Interviewer: The target is a phage tail assembly chaperone-like domain-containing protein: MAKLRVLTKEERIRRAWAALRAERNRRLADADWIVVRAYERGEPVPEEWANYRQALRDLPGILTDEQVLAGDVPWPVRPDETTKEKIGGGAP

The starting design is a 90-residue minibinder: HVEVEFPGSELLAPIVEALIESDNRKYLFAIKKGKKRTITIYREYDDGALEYLNPASLSDRDAVIRLASENTGGDEDIIEALKVLLDYLN

Predicted starting complex, target first:
Amino acid sequence: MAKLRVLTKEERIRRAWAALRAERNRRLADADWIVVRAYERGEPVPEEWANYRQALRDLPGILTDEQVLAGDVPWPVRPDETTKEKIGGGAP
Amino acid sequence: HVEVEFPGSELLAPIVEALIESDNRKYLFAIKKGKKRTITIYREYDDGALEYLNPASLSDRDAVIRLASENTGGDEDIIEALKVLLDYLN
């Protein structure tokens, strides 16, 4: 027996925010290696990576329901992707 | 047999999202209306994670059913529920 339920607008908003936070957390986790490496070396986290990670943490606070529902999210760009864009992304 | 829950006018919205659940599996169907009327199918896991599937045109009912069948393992209950949803969206 299957159950079919069409979501309310309120539920769509809640799910969109949950998805945004999950994606943000995934991106933070993908950047954890730089923090671990800095810690093991007794070094500070590189400024560009610290800024990237902070921009991710701040992201939910600057968005509206409408932006999140529409997928109109200004995701911060990884520092190593910015470098690729500047040099034409030729690395294998 | 399909149990149906519709929250009033949400079927008329330009974006409609519907959950179809059978046994321990949940599928989210996201429908975009407008010039391109498309449906995207996701599998939803218990932690809320969504596995994205390619979209299909709502005007191509066979493509939508085929996409759903491939991604639900041919679950007859899920497919029946999807057909009900597609009929309401006409």

Where do they meet?

Designer: Mainly along the target's N-terminal strand, which pairs backbone to backbone with the binder's first and second strands. Binder side chains cover target L4, V6 and L7, and binder E44 forms a salt bridge with R15 in the target helix that follows. All structures and effects on binding here are computed, not measured.

Interviewer: What does L11→S + A18→L + D77→F do?

Designer: It is expected to reduce affinity, and the mutant has no reliable placement. Leucine may crowd the spot where A18 meets target V6, while phenylalanine cannot make D77's side-chain hydrogen bond to the backbone of target M1. Serine also removes a greasy side chain near target V6. Any could be responsible.

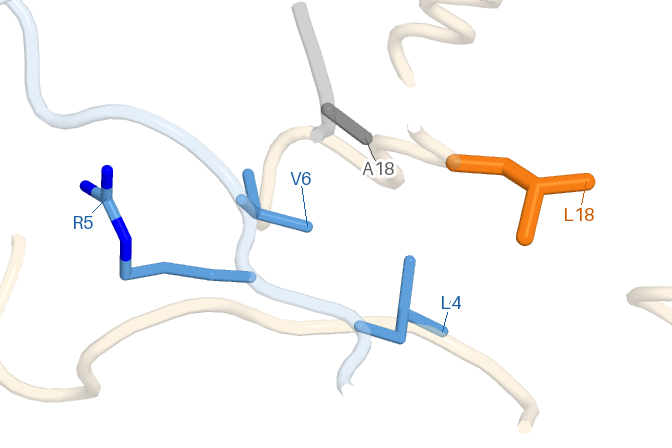
A18→L, overlaid on the starting pose near target L4, R5 and V6, with the old side chain gray, the new one orange and target residues blue. The close-ups each come from a single predicted structure, whose polar contacts are dashed; the text follows the consensus of the predictions, so the two can differ.

Interviewer: And L19→D + I20→V + E44→D?

Designer: A predicted loss, with the binding mode uncertain. Aspartate puts a charge where L19 lay against target L7. The other substitutions shorten side chains that reached target L4 and R15, so all three plausibly weaken the fit.

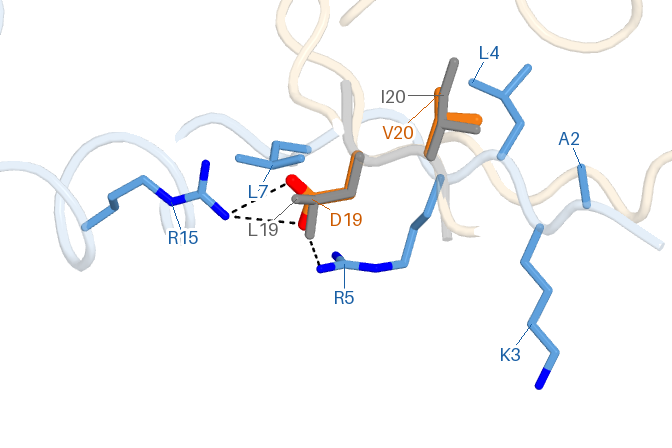
L19→D and I20→V near target L4, R5, L7 and R15.

Interviewer: How about E3→W + L19→W + E21→Y?

Designer: This is expected to reduce affinity and yields no dependable complex. All three binder positions make backbone hydrogen bonds to the target strand. So many large rings might obstruct that pairing, though their effects cannot be separated.

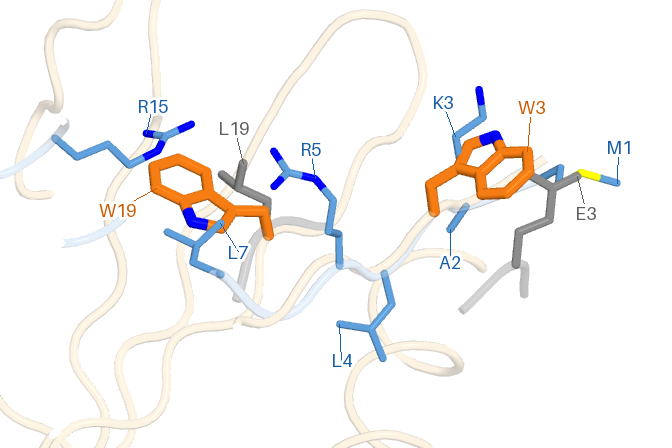
E3→W and L19→W, overlaid on the starting pose along target M1 to R5.

Interviewer: What happens with E3→D + A18→V + L19→I?

Designer: Predicted affinity holds about level. The backbone pairing survives, and isoleucine covers target L7 as leucine did. Binder V18 reaches target L4 as well as V6, but binder V84 and L85 leave L4, and D3 lets go of target M1. The template, our best design so far, remains the starting one.

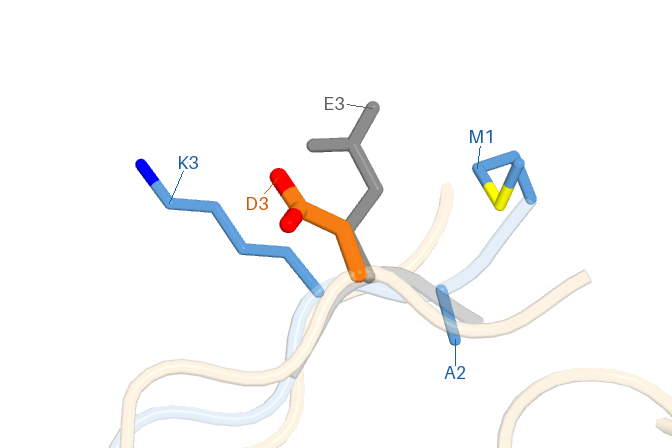
E3→D beside target M1, A2 and K3.

Interviewer: And V4→P + E10→L + E21→K?

Designer: The result is a predicted loss, without a trustworthy pose. Binder V4 rested on target L4, and proline, lacking an amide hydrogen, could distort its strand. Leucine cannot make E10's hydrogen bond to the backbone of target K9, and lysine adds positive charge near a basic stretch of target. The cause remains open.

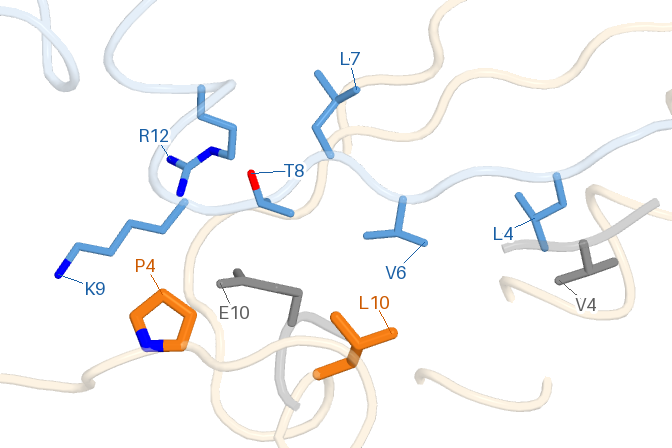
E10→L and V4→P near target L4, V6, T8 and K9.

Interviewer: What about E3→Y alone?

Designer: No appreciable change is predicted. Tyrosine keeps the backbone bonds to target A2 and L4 and still touches K3, although it and binder H1 lose contact with target M1. The backbone seems to matter more than the side chain here.

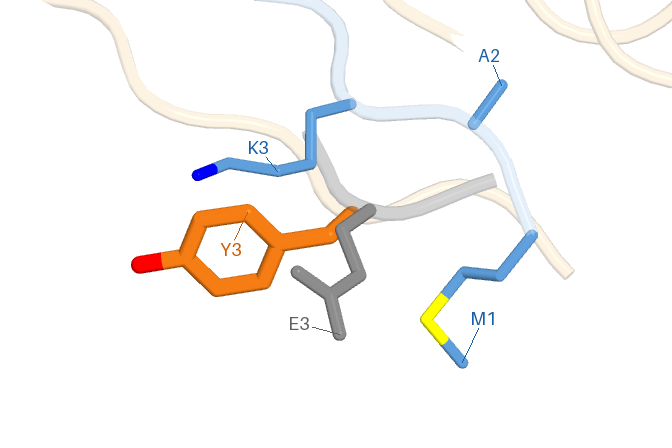
E3→Y alongside target M1, A2 and K3.

Interviewer: What comes of P55→T + Y88→L?

Designer: A predicted gain, and this becomes the template. Binder position 55 makes no lasting target contact either way. L88, in the binder's third helix, now grazes target L4, while binder F6 withdraws from it. That hardly explains the gain; replacing a strand proline might help the binder's own fold.

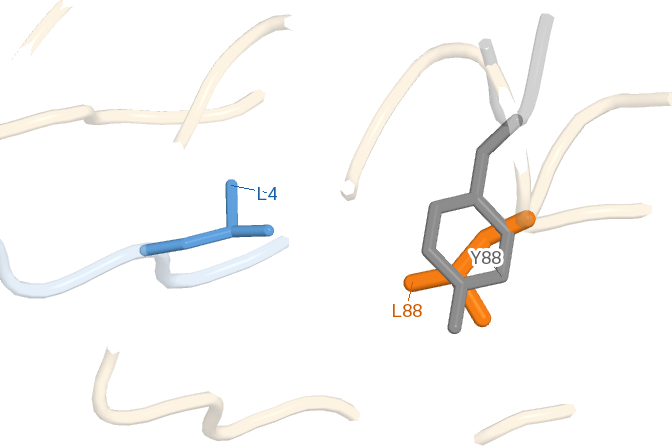
Y88→L near target L4.

Interviewer: And E17→F + K32→R?

Designer: The pair is expected to enhance affinity and is carried forward. F17 keeps glutamate's contacts with target L7 and R12 and adds R15 and A16. A ring can lie against both leucine and the hydrocarbon stems of arginines, which may suit this spot. Binder R32 just brushes target A70. Binder L28 and L50 also settle onto the target helix, while P7 and L19 lose some packing. Neither substitution can take sole credit.

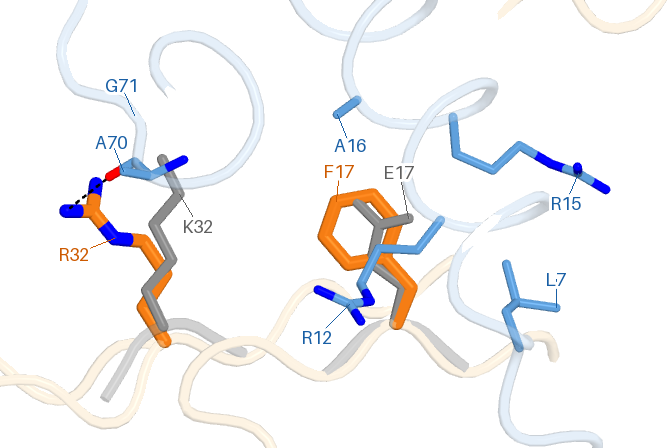
E17→F and K32→R near target L7, R12, R15, A16 and A70, with the old binder overlaid on the new pose.

Interviewer: What does L19→H do?

Designer: It brings a large predicted loss. Histidine keeps the backbone bond to target R5, adds a hydrogen bond to that residue and touches target L7. Meanwhile binder P7 comes off target V6, and binder L28 off target R15. New contacts appear elsewhere too, so the contacts alone don't explain it. Since isoleucine was tolerated, I infer that this position prefers an aliphatic side chain.

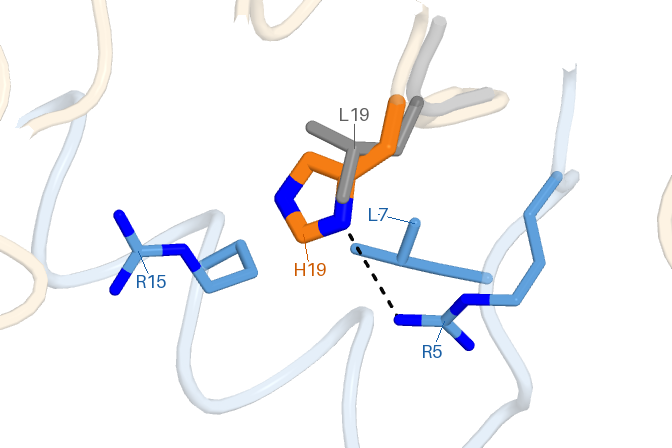
L19→H among target R5, L7 and R15.

Interviewer: And I15→Y?

Designer: That is expected to enhance affinity, and it joins the template. Isoleucine lay against target R12 and L69. Tyrosine keeps L69, extends to target E66 and A70, and hydrogen-bonds to E66, while its backbone bonds to R12. Binder R32 also packs against target A70. A long ring with a polar tip probably suits this patch, where hydrophobic residues adjoin an acid.

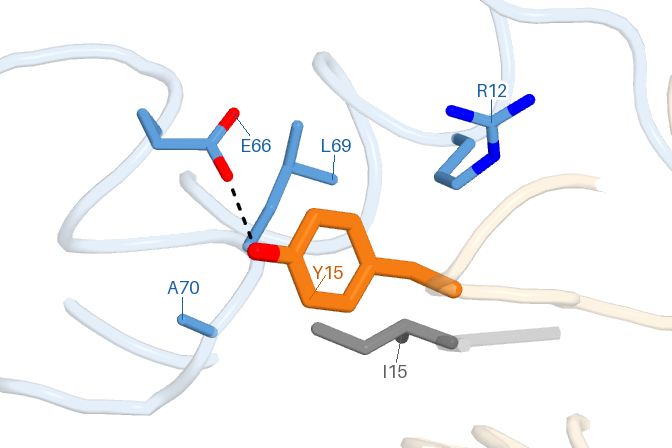
I15→Y with target R12, E66, L69 and A70.

Interviewer: How does F6→Y + G8→E + S57→D fare?

Designer: It gives a predicted gain and becomes the template. Y6 sits on target V6 as phenylalanine did, and binder positions 8 and 57 stay clear of the target. The new contacts are elsewhere: binder T40 meets target P92, and binder Y52 meets target G90 and A91, in the C-terminal tail. Glutamate may steady the first helix better than glycine, but the individual contributions are unknown.

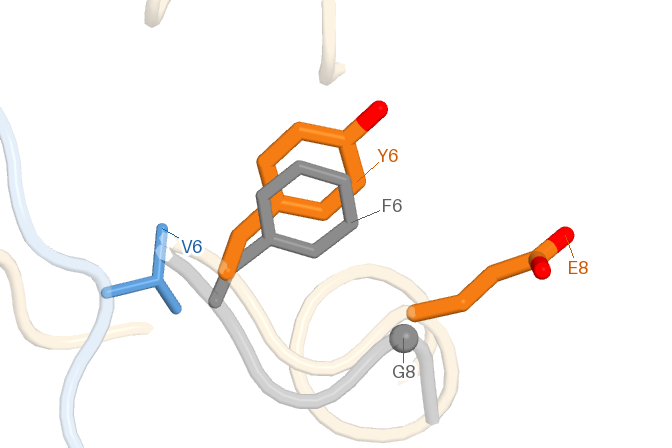
F6→Y and G8→E near target V6.

Interviewer: What about L12→K + R25→E + K83→E?

Designer: Affinity is expected to stay much the same. None of these binder positions engages the target before or after, which may be why even charge reversals pass unnoticed.

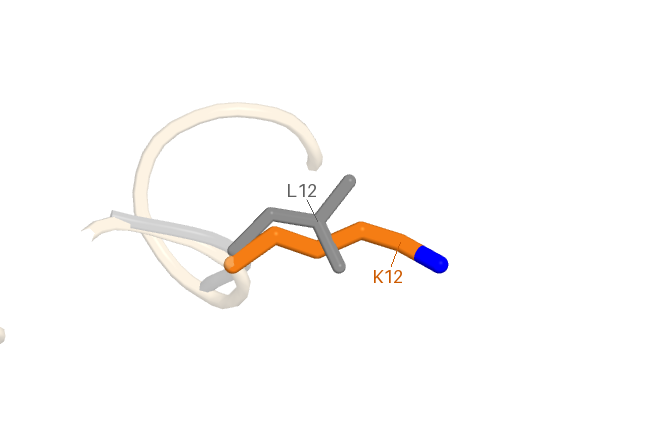
L12→K, with no target residue close enough to draw.

Interviewer: And N54→D + S59→D?

Designer: Neither a gain nor a loss is predicted. Both acids lie outside the interface, like the residues they replace. Binder T40 slips off target P92, suggesting that this contact is dispensable.

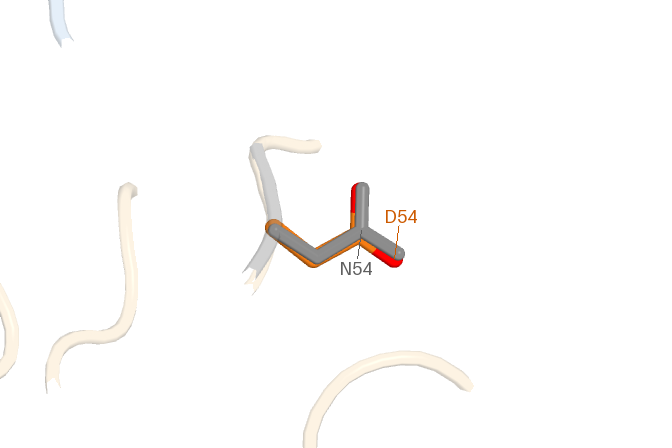
N54→D, with no target residue in drawing range.

Interviewer: What follows from E3→M + E5→Q + F17→W?

Designer: Essentially unchanged predicted affinity, so the template stays. The strand pairing persists, and tryptophan covers the same target residues as phenylalanine. Binder M3 picks up target M1, and binder R32 bonds to the backbone of target A70, without evident benefit.

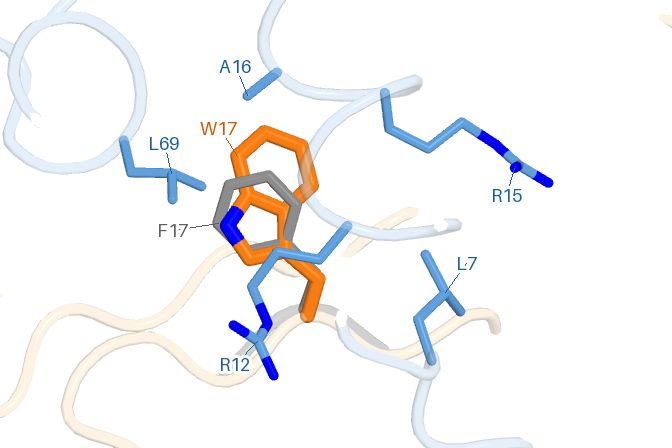
F17→W against target L7, R12, R15 and A16.

Interviewer: And Y42→E + Y52→W?

Designer: This is expected to reduce affinity sharply. Binder Y42 rested on target A19, and Y52 on target G89, G90 and A91; neither replacement holds a contact. Binder E10 also loses its salt bridge to target R12, and Y15 its hydrogen bonds to R12 and E66. Glutamate may be a poor partner for alanine, or tryptophan too bulky for the tail, and the disturbance apparently spreads.

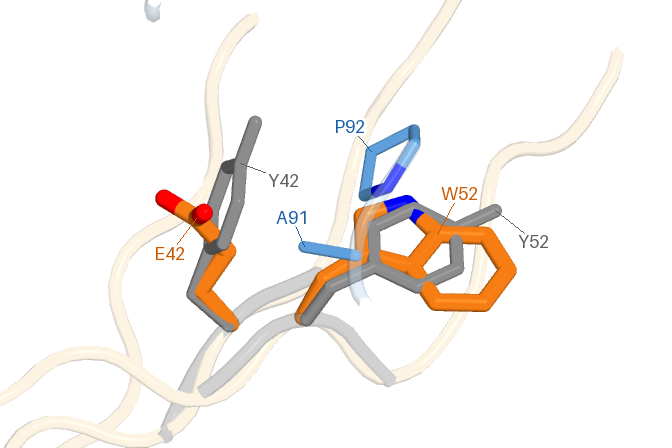
Y52→W and Y42→E near target A91 and P92, with the old binder overlaid on the new pose.

Interviewer: What does P7→E do?

Designer: The prediction is about even. Proline in this binder loop touched target V6, and glutamate does not. Other binder residues around V6 probably provide enough cover.

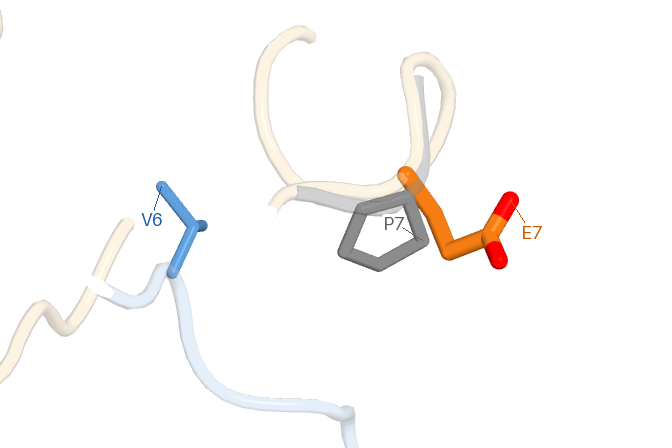
P7→E near target V6.

Interviewer: How about V64→I + K83→E?

Designer: Little difference in affinity is expected. These positions, in the binder's second and third helices, have no persistent target contact in either form.

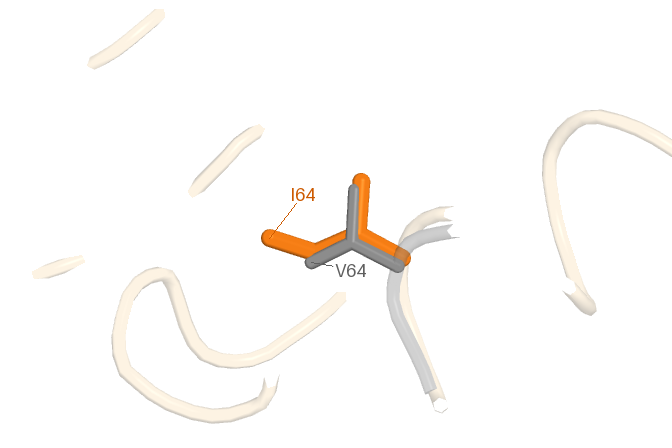
V64→I, with no target residue near enough to show.

Interviewer: And L12→K by itself?

Designer: Predicted affinity is again about the same. Neither leucine nor lysine engages the target from this spot in the binder's first helix, so the template is retained.

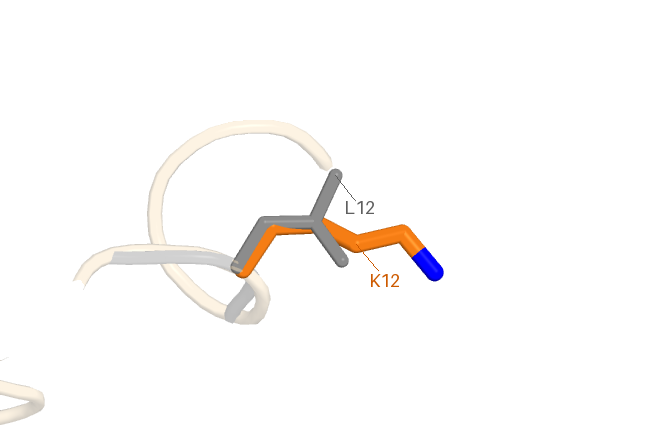
L12→K as a single substitution, with no target residue close enough to show.

Interviewer: Which design is best overall?

Designer: The one carrying F6→Y + G8→E + I15→Y + E17→F + K32→R + P55→T + S57→D + Y88→L. It shows a large predicted gain over the start, and its interface is modelled with confidence: HVEVEYPESELLAPYVFALIESDNRKYLFAIRKGKKRTITIYREYDDGALEYLNTADLSDRDAVIRLASENTGGDEDIIEALKVLLDLLN

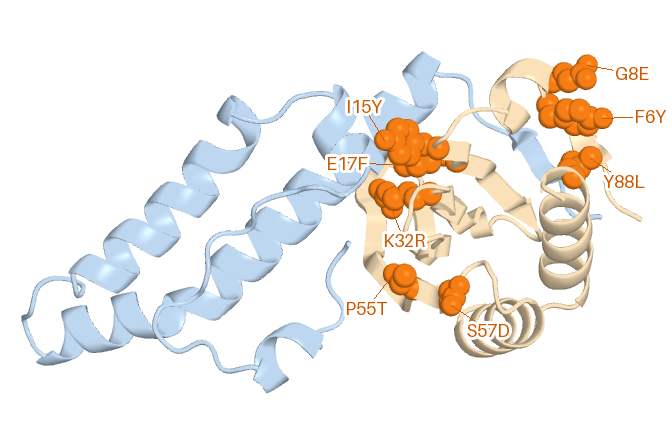
The whole final complex, target pale blue and binder pale orange, with side chains that differ from the start as orange spheres.

Interviewer: So what does this target want from a binder?

Designer: The predictions favor backbone pairing with the target's N-terminal strand through binder positions 3, 5, 17, 19 and 21, with hydrophobic side chains around it. Binder V4, I20, V84 and L85 cover target L4, while Y6, L11 and A18 cover target V6. Position 19 appears to want leucine or isoleucine beside target L7, whereas position 3 accepts varied side chains.

Beyond the strand, they favor phenylalanine or tryptophan at binder 17 against target R12 and R15, and tyrosine at 15 reaching target E66, L69 and A70. The best design also sets binder E10 and E44 against those arginines, L28 and L50 on the target helix, Y42 on target A19, and Y52 on the tail.

They argue against histidine at 19 and against replacing Y42 and Y52 together with glutamate and tryptophan. Proline in a pairing strand and several bulky additions along it are also suspect, though seen only in combinations. Changing charges away from the interface, on its own, brings no predicted benefit.